Edits to a nanobody against an Azospirillum DUF6538 protein

The target was a DUF6538 domain-containing protein from Azospirillum.

Target sequence: MSSYLKRKGDRMVFRRRIPQSLIARFGRSKLAISLGDLGPRAARAKARALAAQSDELFSMVSRNLHLSPPK

Starting nanobody, numbered sequentially: QVQLQESGGGLVQAGGSLRLSCAAAGRTSGILIMGWFRQAPGKEREFVGTMGWNLGLAYYADSVKGRFIISRDNAKNTVYLQMNSLKPEDTAVYYCAADYANPRSGYVYTYWGQGTQVTVSS

Predicted starting complex, target first:
Amino acid sequence: MSSYLKRKGDRMVFRRRIPQSLIARFGRSKLAISLGDLGPRAARAKARALAAQSDELFSMVSRNLHLSPPK
Amino acid sequence: QVQLQESGGGLVQAGGSLRLSCAAAGRTSGILIMGWFRQAPGKEREFVGTMGWNLGLAYYADSVKGRFIISRDNAKNTVYLQMNSLKPEDTAVYYCAADYANPRSGYVYTYWGQGTQVTVSS
Repeated sequence: MSSYLKRKGDRMVFRRRIPQSLIARFGRSKLAISLGDLGPRAARAKARALAAQSDELFSMVSRNLHLSPPK
Repeated sequence: QVQLQESGGGLVQAGGSLRLSCAAAGRTSGILIMGWFRQAPGKEREFVGTMGWNLGLAYYADSVKGRFIISRDNAKNTVYLQMNSLKPEDTAVYYCAADYANPRSGYVYTYWGQGTQVTVSS
């Protein structure tokens, strides 16, 4: 999961581009979330969780979840 | 696996504000997305907004954008819906819902709370 985990100075950051088709809907082009001073293993684990959360959010928005609400 | 409970509903005058809470219990570490929905009498349940559990990134329905804000307390398993500039048409039962970690999930918002009534008087 190294593609979203970046070093910025002495700390790790989760960085991910928002898909082009969704930039207008979210009002931003990228995510950047500081992971603080976590160790390498903990930073990778948190980055995996954030990647999964952003994947799901992008999928729901792109599928227009308001057109097919759950019962 | 996850239990959700809304609170904070009530009666408020138009133009007023109200903050709803959604408390999550159980296996919360697997929550990916929290969302808010609402259902007015005689209408279908409609999407209000959604937010990634730890992301802080939110997406809102056009009807509430700029008036409602979803937030989360990092120290708590609680998501909030701050509702400002309320209108009579915001009157509804408000539900929180969660989408749980499932890599092959075909389901959106698997877990639901019981709802909290919001009534906006003119």

All structures and changes in binding were computed, not measured.

1. In simulations of the complex, the L55F, L57Y variant was predicted to bind far less favorably than the starting design. Both edits lay in CDR2, where binder L55 had rested against target Q53, S54 and L57, and binder L57 against target I18, F26, R28, L31 and L57. No reliable pose emerged with the aromatic rings, perhaps because one or both were too bulky. The starting sequence remained the working design.

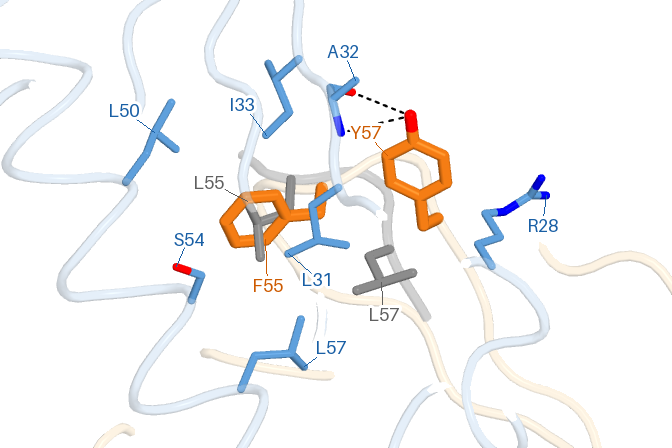
L55F and L57Y near target L31, S54 and L57, with old side chains gray, new ones orange and target residues blue. Each close-up shows one of several predicted models, with close polar atoms joined by dashes; the description keeps to bonds found in a majority of the models.

2. The sequence containing L55I in CDR2 and V108P in CDR3 was predicted to bind more tightly. Isoleucine kept the contact with target S54 but exchanged target Q53 and L57 for the hydrophobic I33 and L50. Position 108 moved from target M60 to L65, and binder Y107 gained contacts with target S68 and P69, although binder I33 lost M60. Proline may have steadied the loop, but either edit could account for the gain. Both entered the working design.

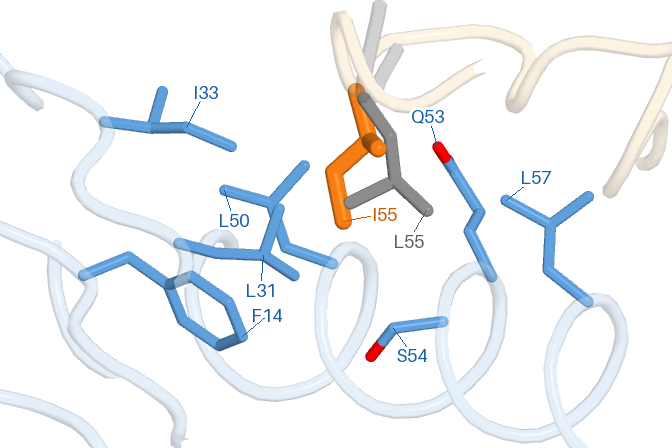
L55I beside target I33, L50 and S54.

3. After I33G in CDR1 and I55N in CDR2, the binder showed a large loss in predicted affinity. The two isoleucines had covered target E56 and L57, and target I33, L50 and S54, respectively. The variant could not be placed with confidence. Removing one hydrophobic side chain and making another polar probably cost too much packing, and neither edit was kept.

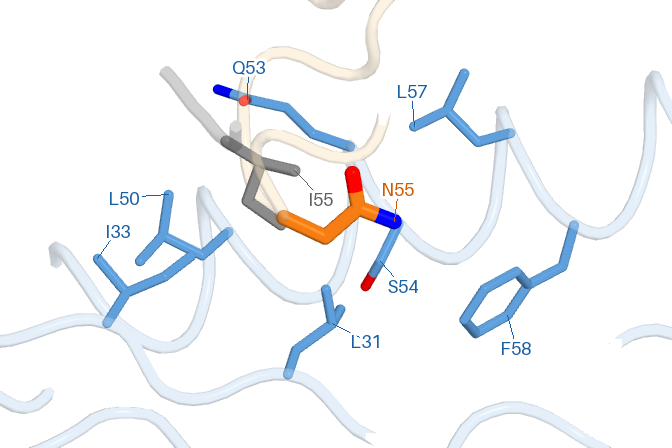
I55N near target I33, L50 and S54, with the variant laid onto the earlier design's pose.

4. With I33L and I55L, computed binding came out stronger than for the working design. Leucine at binder position 33 kept target E56 and L57 and also reached M60. The restored L55 lay against target L50, Q53 and S54, with a backbone hydrogen bond to Q53, while binder L57 lost target I18 and R28. Leucine branches farther from the backbone than isoleucine, which may have suited this helical surface. Both edits were carried forward.

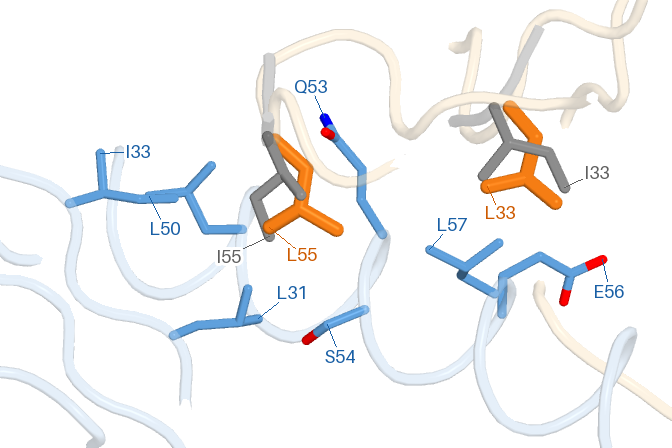
I55L and I33L with target L50, Q53, S54, E56 and L57.

5. The CDR3 pair D99N and P103H tended to improve modelled binding. Binder D99 had placed a negative charge beside target E56, whereas the similarly sized, neutral asparagine hydrogen-bonded to it. H103 only grazed E56, where proline had made no lasting contact, and binder Y107 gained a hydrogen bond to the backbone of target H66. Relief of charge repulsion was the likeliest explanation, though it was not tested alone. This became the working design.

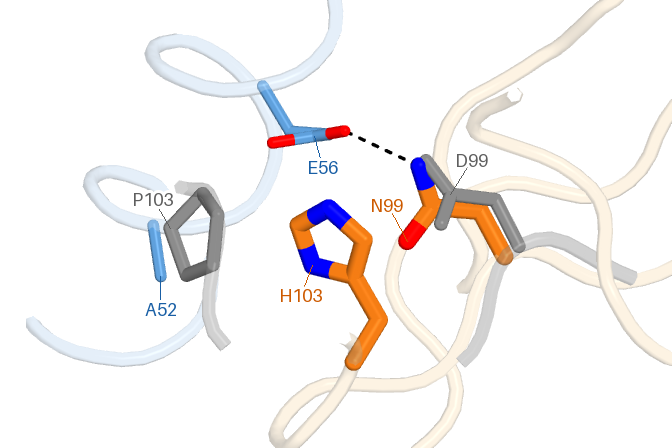
D99N and P103H near target A52 and E56.

6. The N99G, Y107F variant was computed to bind about as favorably as the working design. Glycine gave up the hydrogen bond and packing with target E56. Phenylalanine kept its ring against target P69 and P70 but lost H66, including the hydrogen bond, and S68. A new salt bridge between binder E44 and target K71 may have compensated, or the lost bonds may have mattered little. The working design was unchanged.

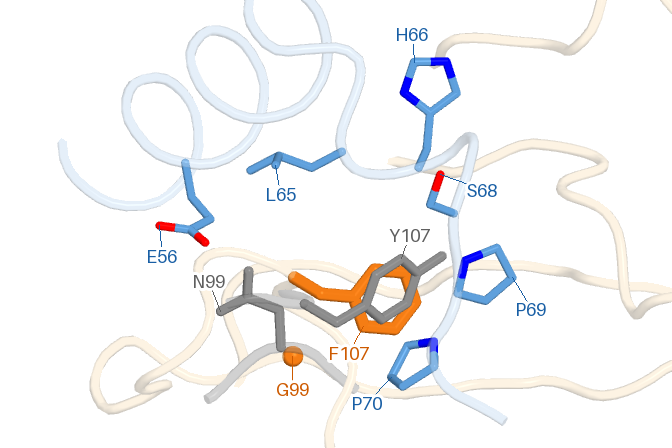
Y107F and N99G with target E56, H66, P69 and P70.

7. The sequence containing N54R in CDR2 and Y107S was predicted to bind more loosely. Binder N54 had hydrogen-bonded to target Q53 through both backbone and side chain. Arginine kept only the backbone bond and brought a positive charge close to target K46. Serine lost all of the tyrosine's steady contacts with target H66, S68, P69 and P70. Repulsion and lost ring packing were both plausible causes, and the edits were dropped.

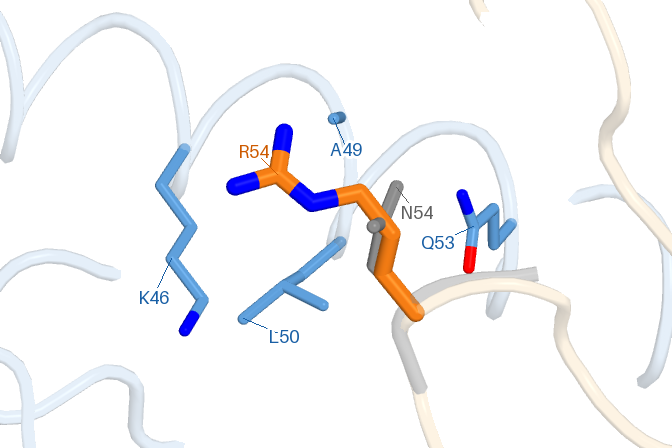
N54R near target K46 and Q53.

8. After T50D and Y59T in CDR2, predicted affinity fell far below that of the working design. Binder T50 had only brushed target L57 and M60, and aspartate formed a salt bridge with target R25. Threonine at 59 still hydrogen-bonded to R25 but lost the tyrosine's packing on target F26, V61 and H66. Binder W53 and N54 also lost their backbone bonds to target Q53. The new polar contacts apparently could not make up for these losses, and the variant was set aside.

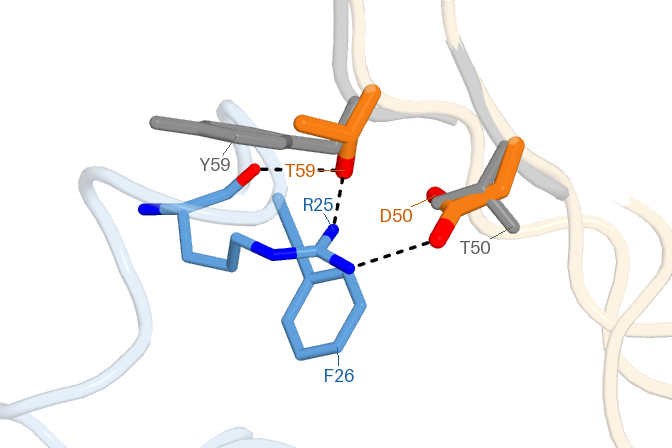
Y59T and T50D with target R25 and F26, with the old binder laid onto the new pose.

9. With N54Q and the CDR3 edit Y109H, modelled binding came out weaker. The longer glutamine preserved both hydrogen bonds to target Q53 but no longer packed against it. Histidine, smaller and more polar than tyrosine, lost the contact with target M60. Binder framework residues F37 and F47 also left target P69 and H66, suggesting a wider shift in fit. Neither edit was retained.

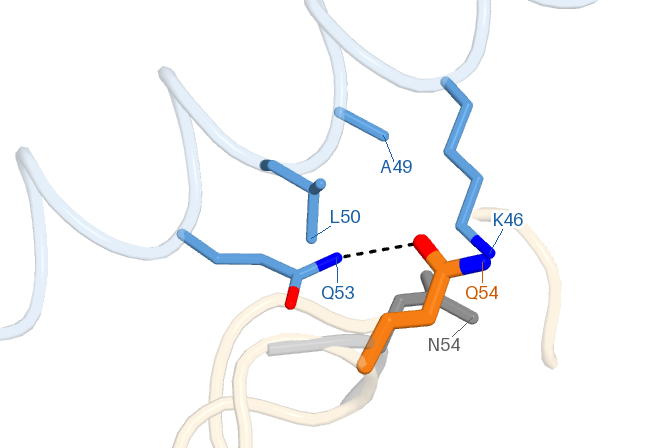
N54Q beside target K46, L50 and Q53.

10. The pair L55N and L57Y tended to worsen predicted binding greatly. Binder L55 had contacted target L50, Q53 and S54, while binder L57 had sat in a largely hydrophobic patch including target F26, L31, L57 and F58. The complex had no dependable pose. A polar amide at 55 and a large ring at 57 may each have been mismatched, as both had appeared in earlier large losses. The leucines stayed.

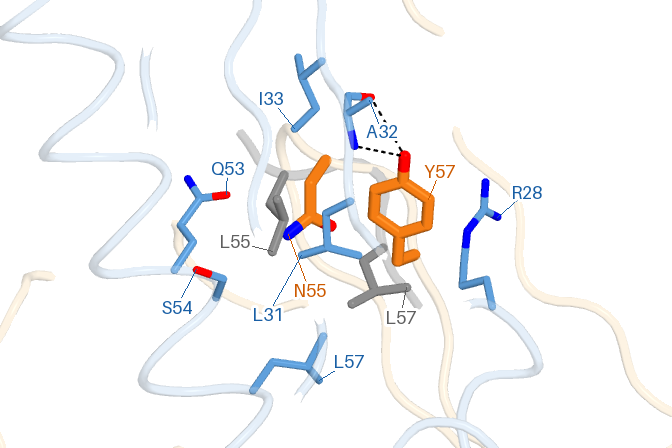
L57Y and L55N near target L31, Q53, S54 and L57.

11. In simulations, the variant with A101L and H103K in CDR3 was predicted to bind more favorably than the working design. Neither alanine nor leucine at 101 made steady contact with the target. At 103, a glancing histidine contact gave way to a salt bridge between lysine and target E56. This charge pairing offered the clearest explanation, although an indirect effect of L101 on the loop could not be excluded. Both edits joined the working design.

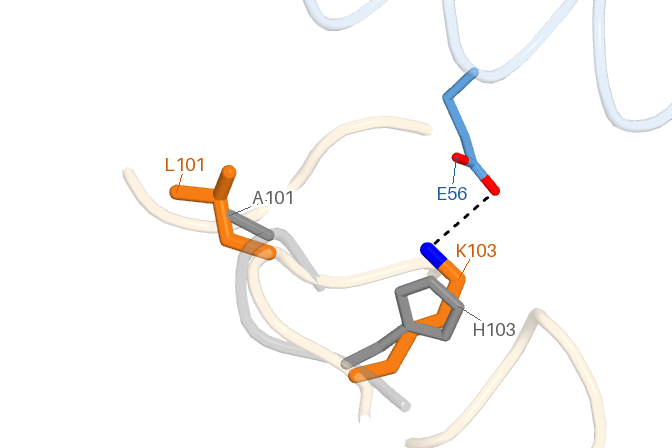
H103K and A101L with target E56.

12. The sequence containing L33M and L57F was predicted to bind much more loosely. Binder L33 had packed against target E56, L57 and M60, and binder L57 against target F26, L31, L57 and F58. Both replacements were hydrophobic, yet the binding arrangement became uncertain. Shape therefore seemed to matter as well, with the ring at 57 again a suspect. The variant was discarded.

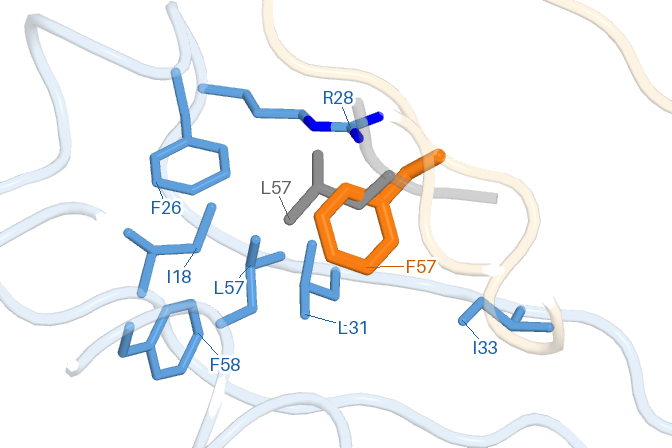
L57F among target F26, L31, L57 and F58.

13. After L57I and P108D, the binder showed a steep drop in computed affinity. Isoleucine kept target F26 and L31 and picked up R28, but lost target L57 and F58. Aspartate traded the proline's hydrophobic contacts with target M60 and L65 for a salt bridge to R63. Binder framework contacts with target H66 and P69 also disappeared. The salt bridge seemed a poor exchange for so much packing, and neither edit was kept.

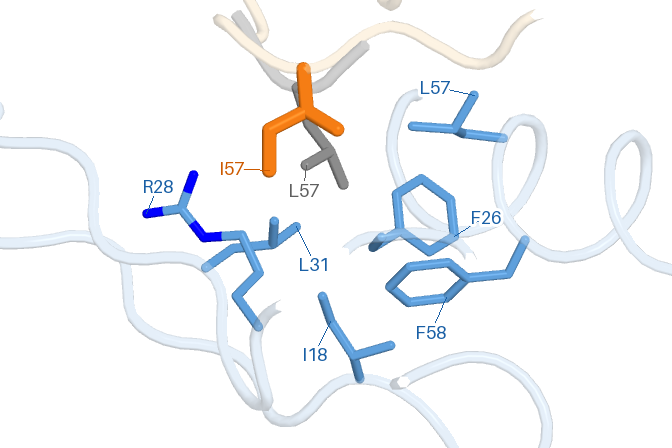
L57I among target F26, R28, L31, L57 and F58.

14. With L32D in CDR1 and K103H, predicted binding came out far weaker. Binder L32 had covered target A52, Q53 and E56, while aspartate kept only the packing on Q53 and put a like charge near E56. Histidine gave up the salt bridge to that same glutamate, so both edits probably worsened the local charge balance. The backbone bonds from binder W53 and N54 to target Q53 were lost too. The working design stood.

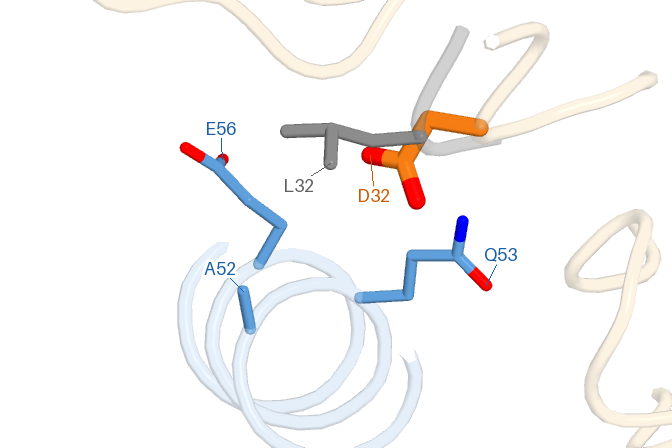
L32D beside target A52, Q53 and E56.

15. The combination of L55T and Y107V tended to worsen modelled binding sharply. Threonine kept target L50 and the backbone bond to Q53, but its other packing shifted from target Q53 and S54 to L31 and I33. Valine lost the tyrosine's hold on target H66, P69 and P70. Like serine earlier, it may have been too short to reach prolines that phenylalanine could still touch. Both edits were dropped.

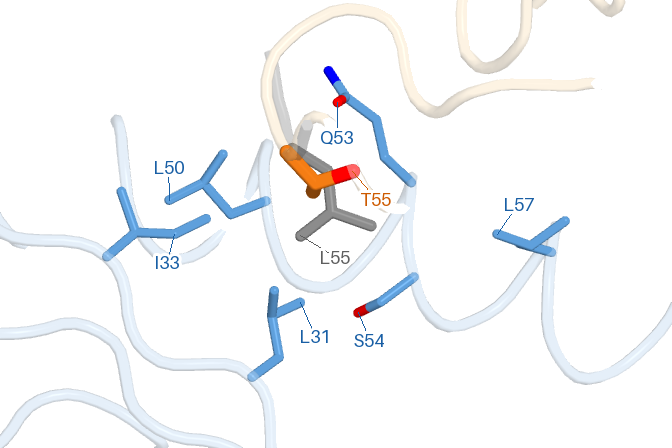
L55T near target L31, I33, L50 and Q53.

16. The N99D, P108V variant, which restored two starting residues, was computed to bind less favorably than the working design. Aspartate replaced the hydrogen bond to target E56 with a clash of like charges. Valine contacted target M60 and L65 just as proline had, though binder F37 and R45 lost target P69. Repulsion was the more evident cause, but a looser loop could have contributed. N99 and P108 were retained.

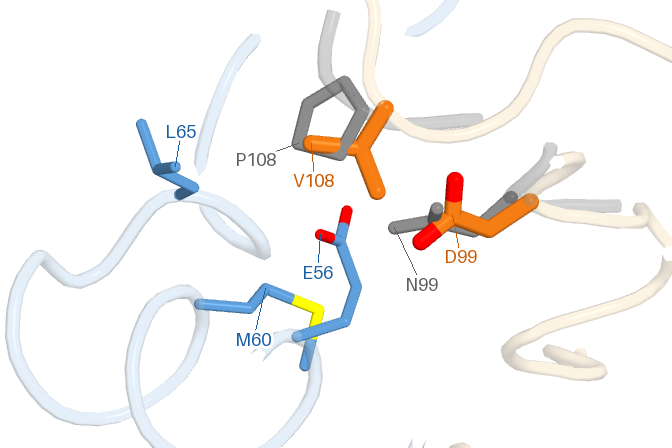
P108V and N99D with target E56, M60 and L65.

The best design overall was variant 11, which was predicted to bind far better than the start. It carried I33L, D99N, A101L, P103K and V108P, and its modelled interface was well defined.

Final sequence: QVQLQESGGGLVQAGGSLRLSCAAAGRTSGILLMGWFRQAPGKEREFVGTMGWNLGLAYYADSVKGRFIISRDNAKNTVYLQMNSLKPEDTAVYYCAANYLNKRSGYPYTYWGQGTQVTVSS

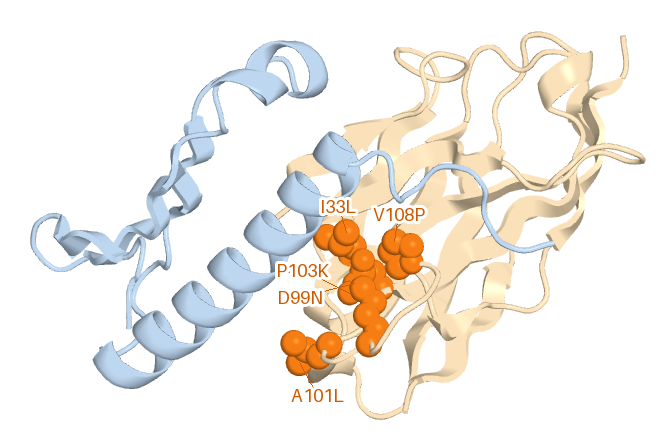
The whole final complex, with the target pale blue, the binder pale orange and side chains that differ from the start shown as orange spheres.

For this target, the predictions favored a closely fitted hydrophobic core, although the paired edits left individual contributions uncertain. Leucine suited binder positions 32, 33 and 55 along the target helix from L50 to M60, and position 57 against target F26, L31, L57 and F58. Isoleucine was also tolerated at 55. Every variant that replaced binder L57, or put a polar or aromatic residue at 55, fared far worse.

Around target E56, the models favored neutral N99 and positive K103 on the binder, and disfavored acids at 32 and 99. Target Q53 was well served by binder N54 and the neighboring CDR2 backbone, while arginine at 54 met the like charge of target K46.

Elsewhere, the predictions favored binder Y59 against target R25 and F26, P108 and Y109 over target M60, and an aromatic ring at 107 against target P69 and P70. Binder framework residues F37, R45, F47 and W112 also contacted the target's tail. The predictions argued against shrinking the rings at 59, 107 and 109, or giving up hydrophobic packing to gain a salt bridge.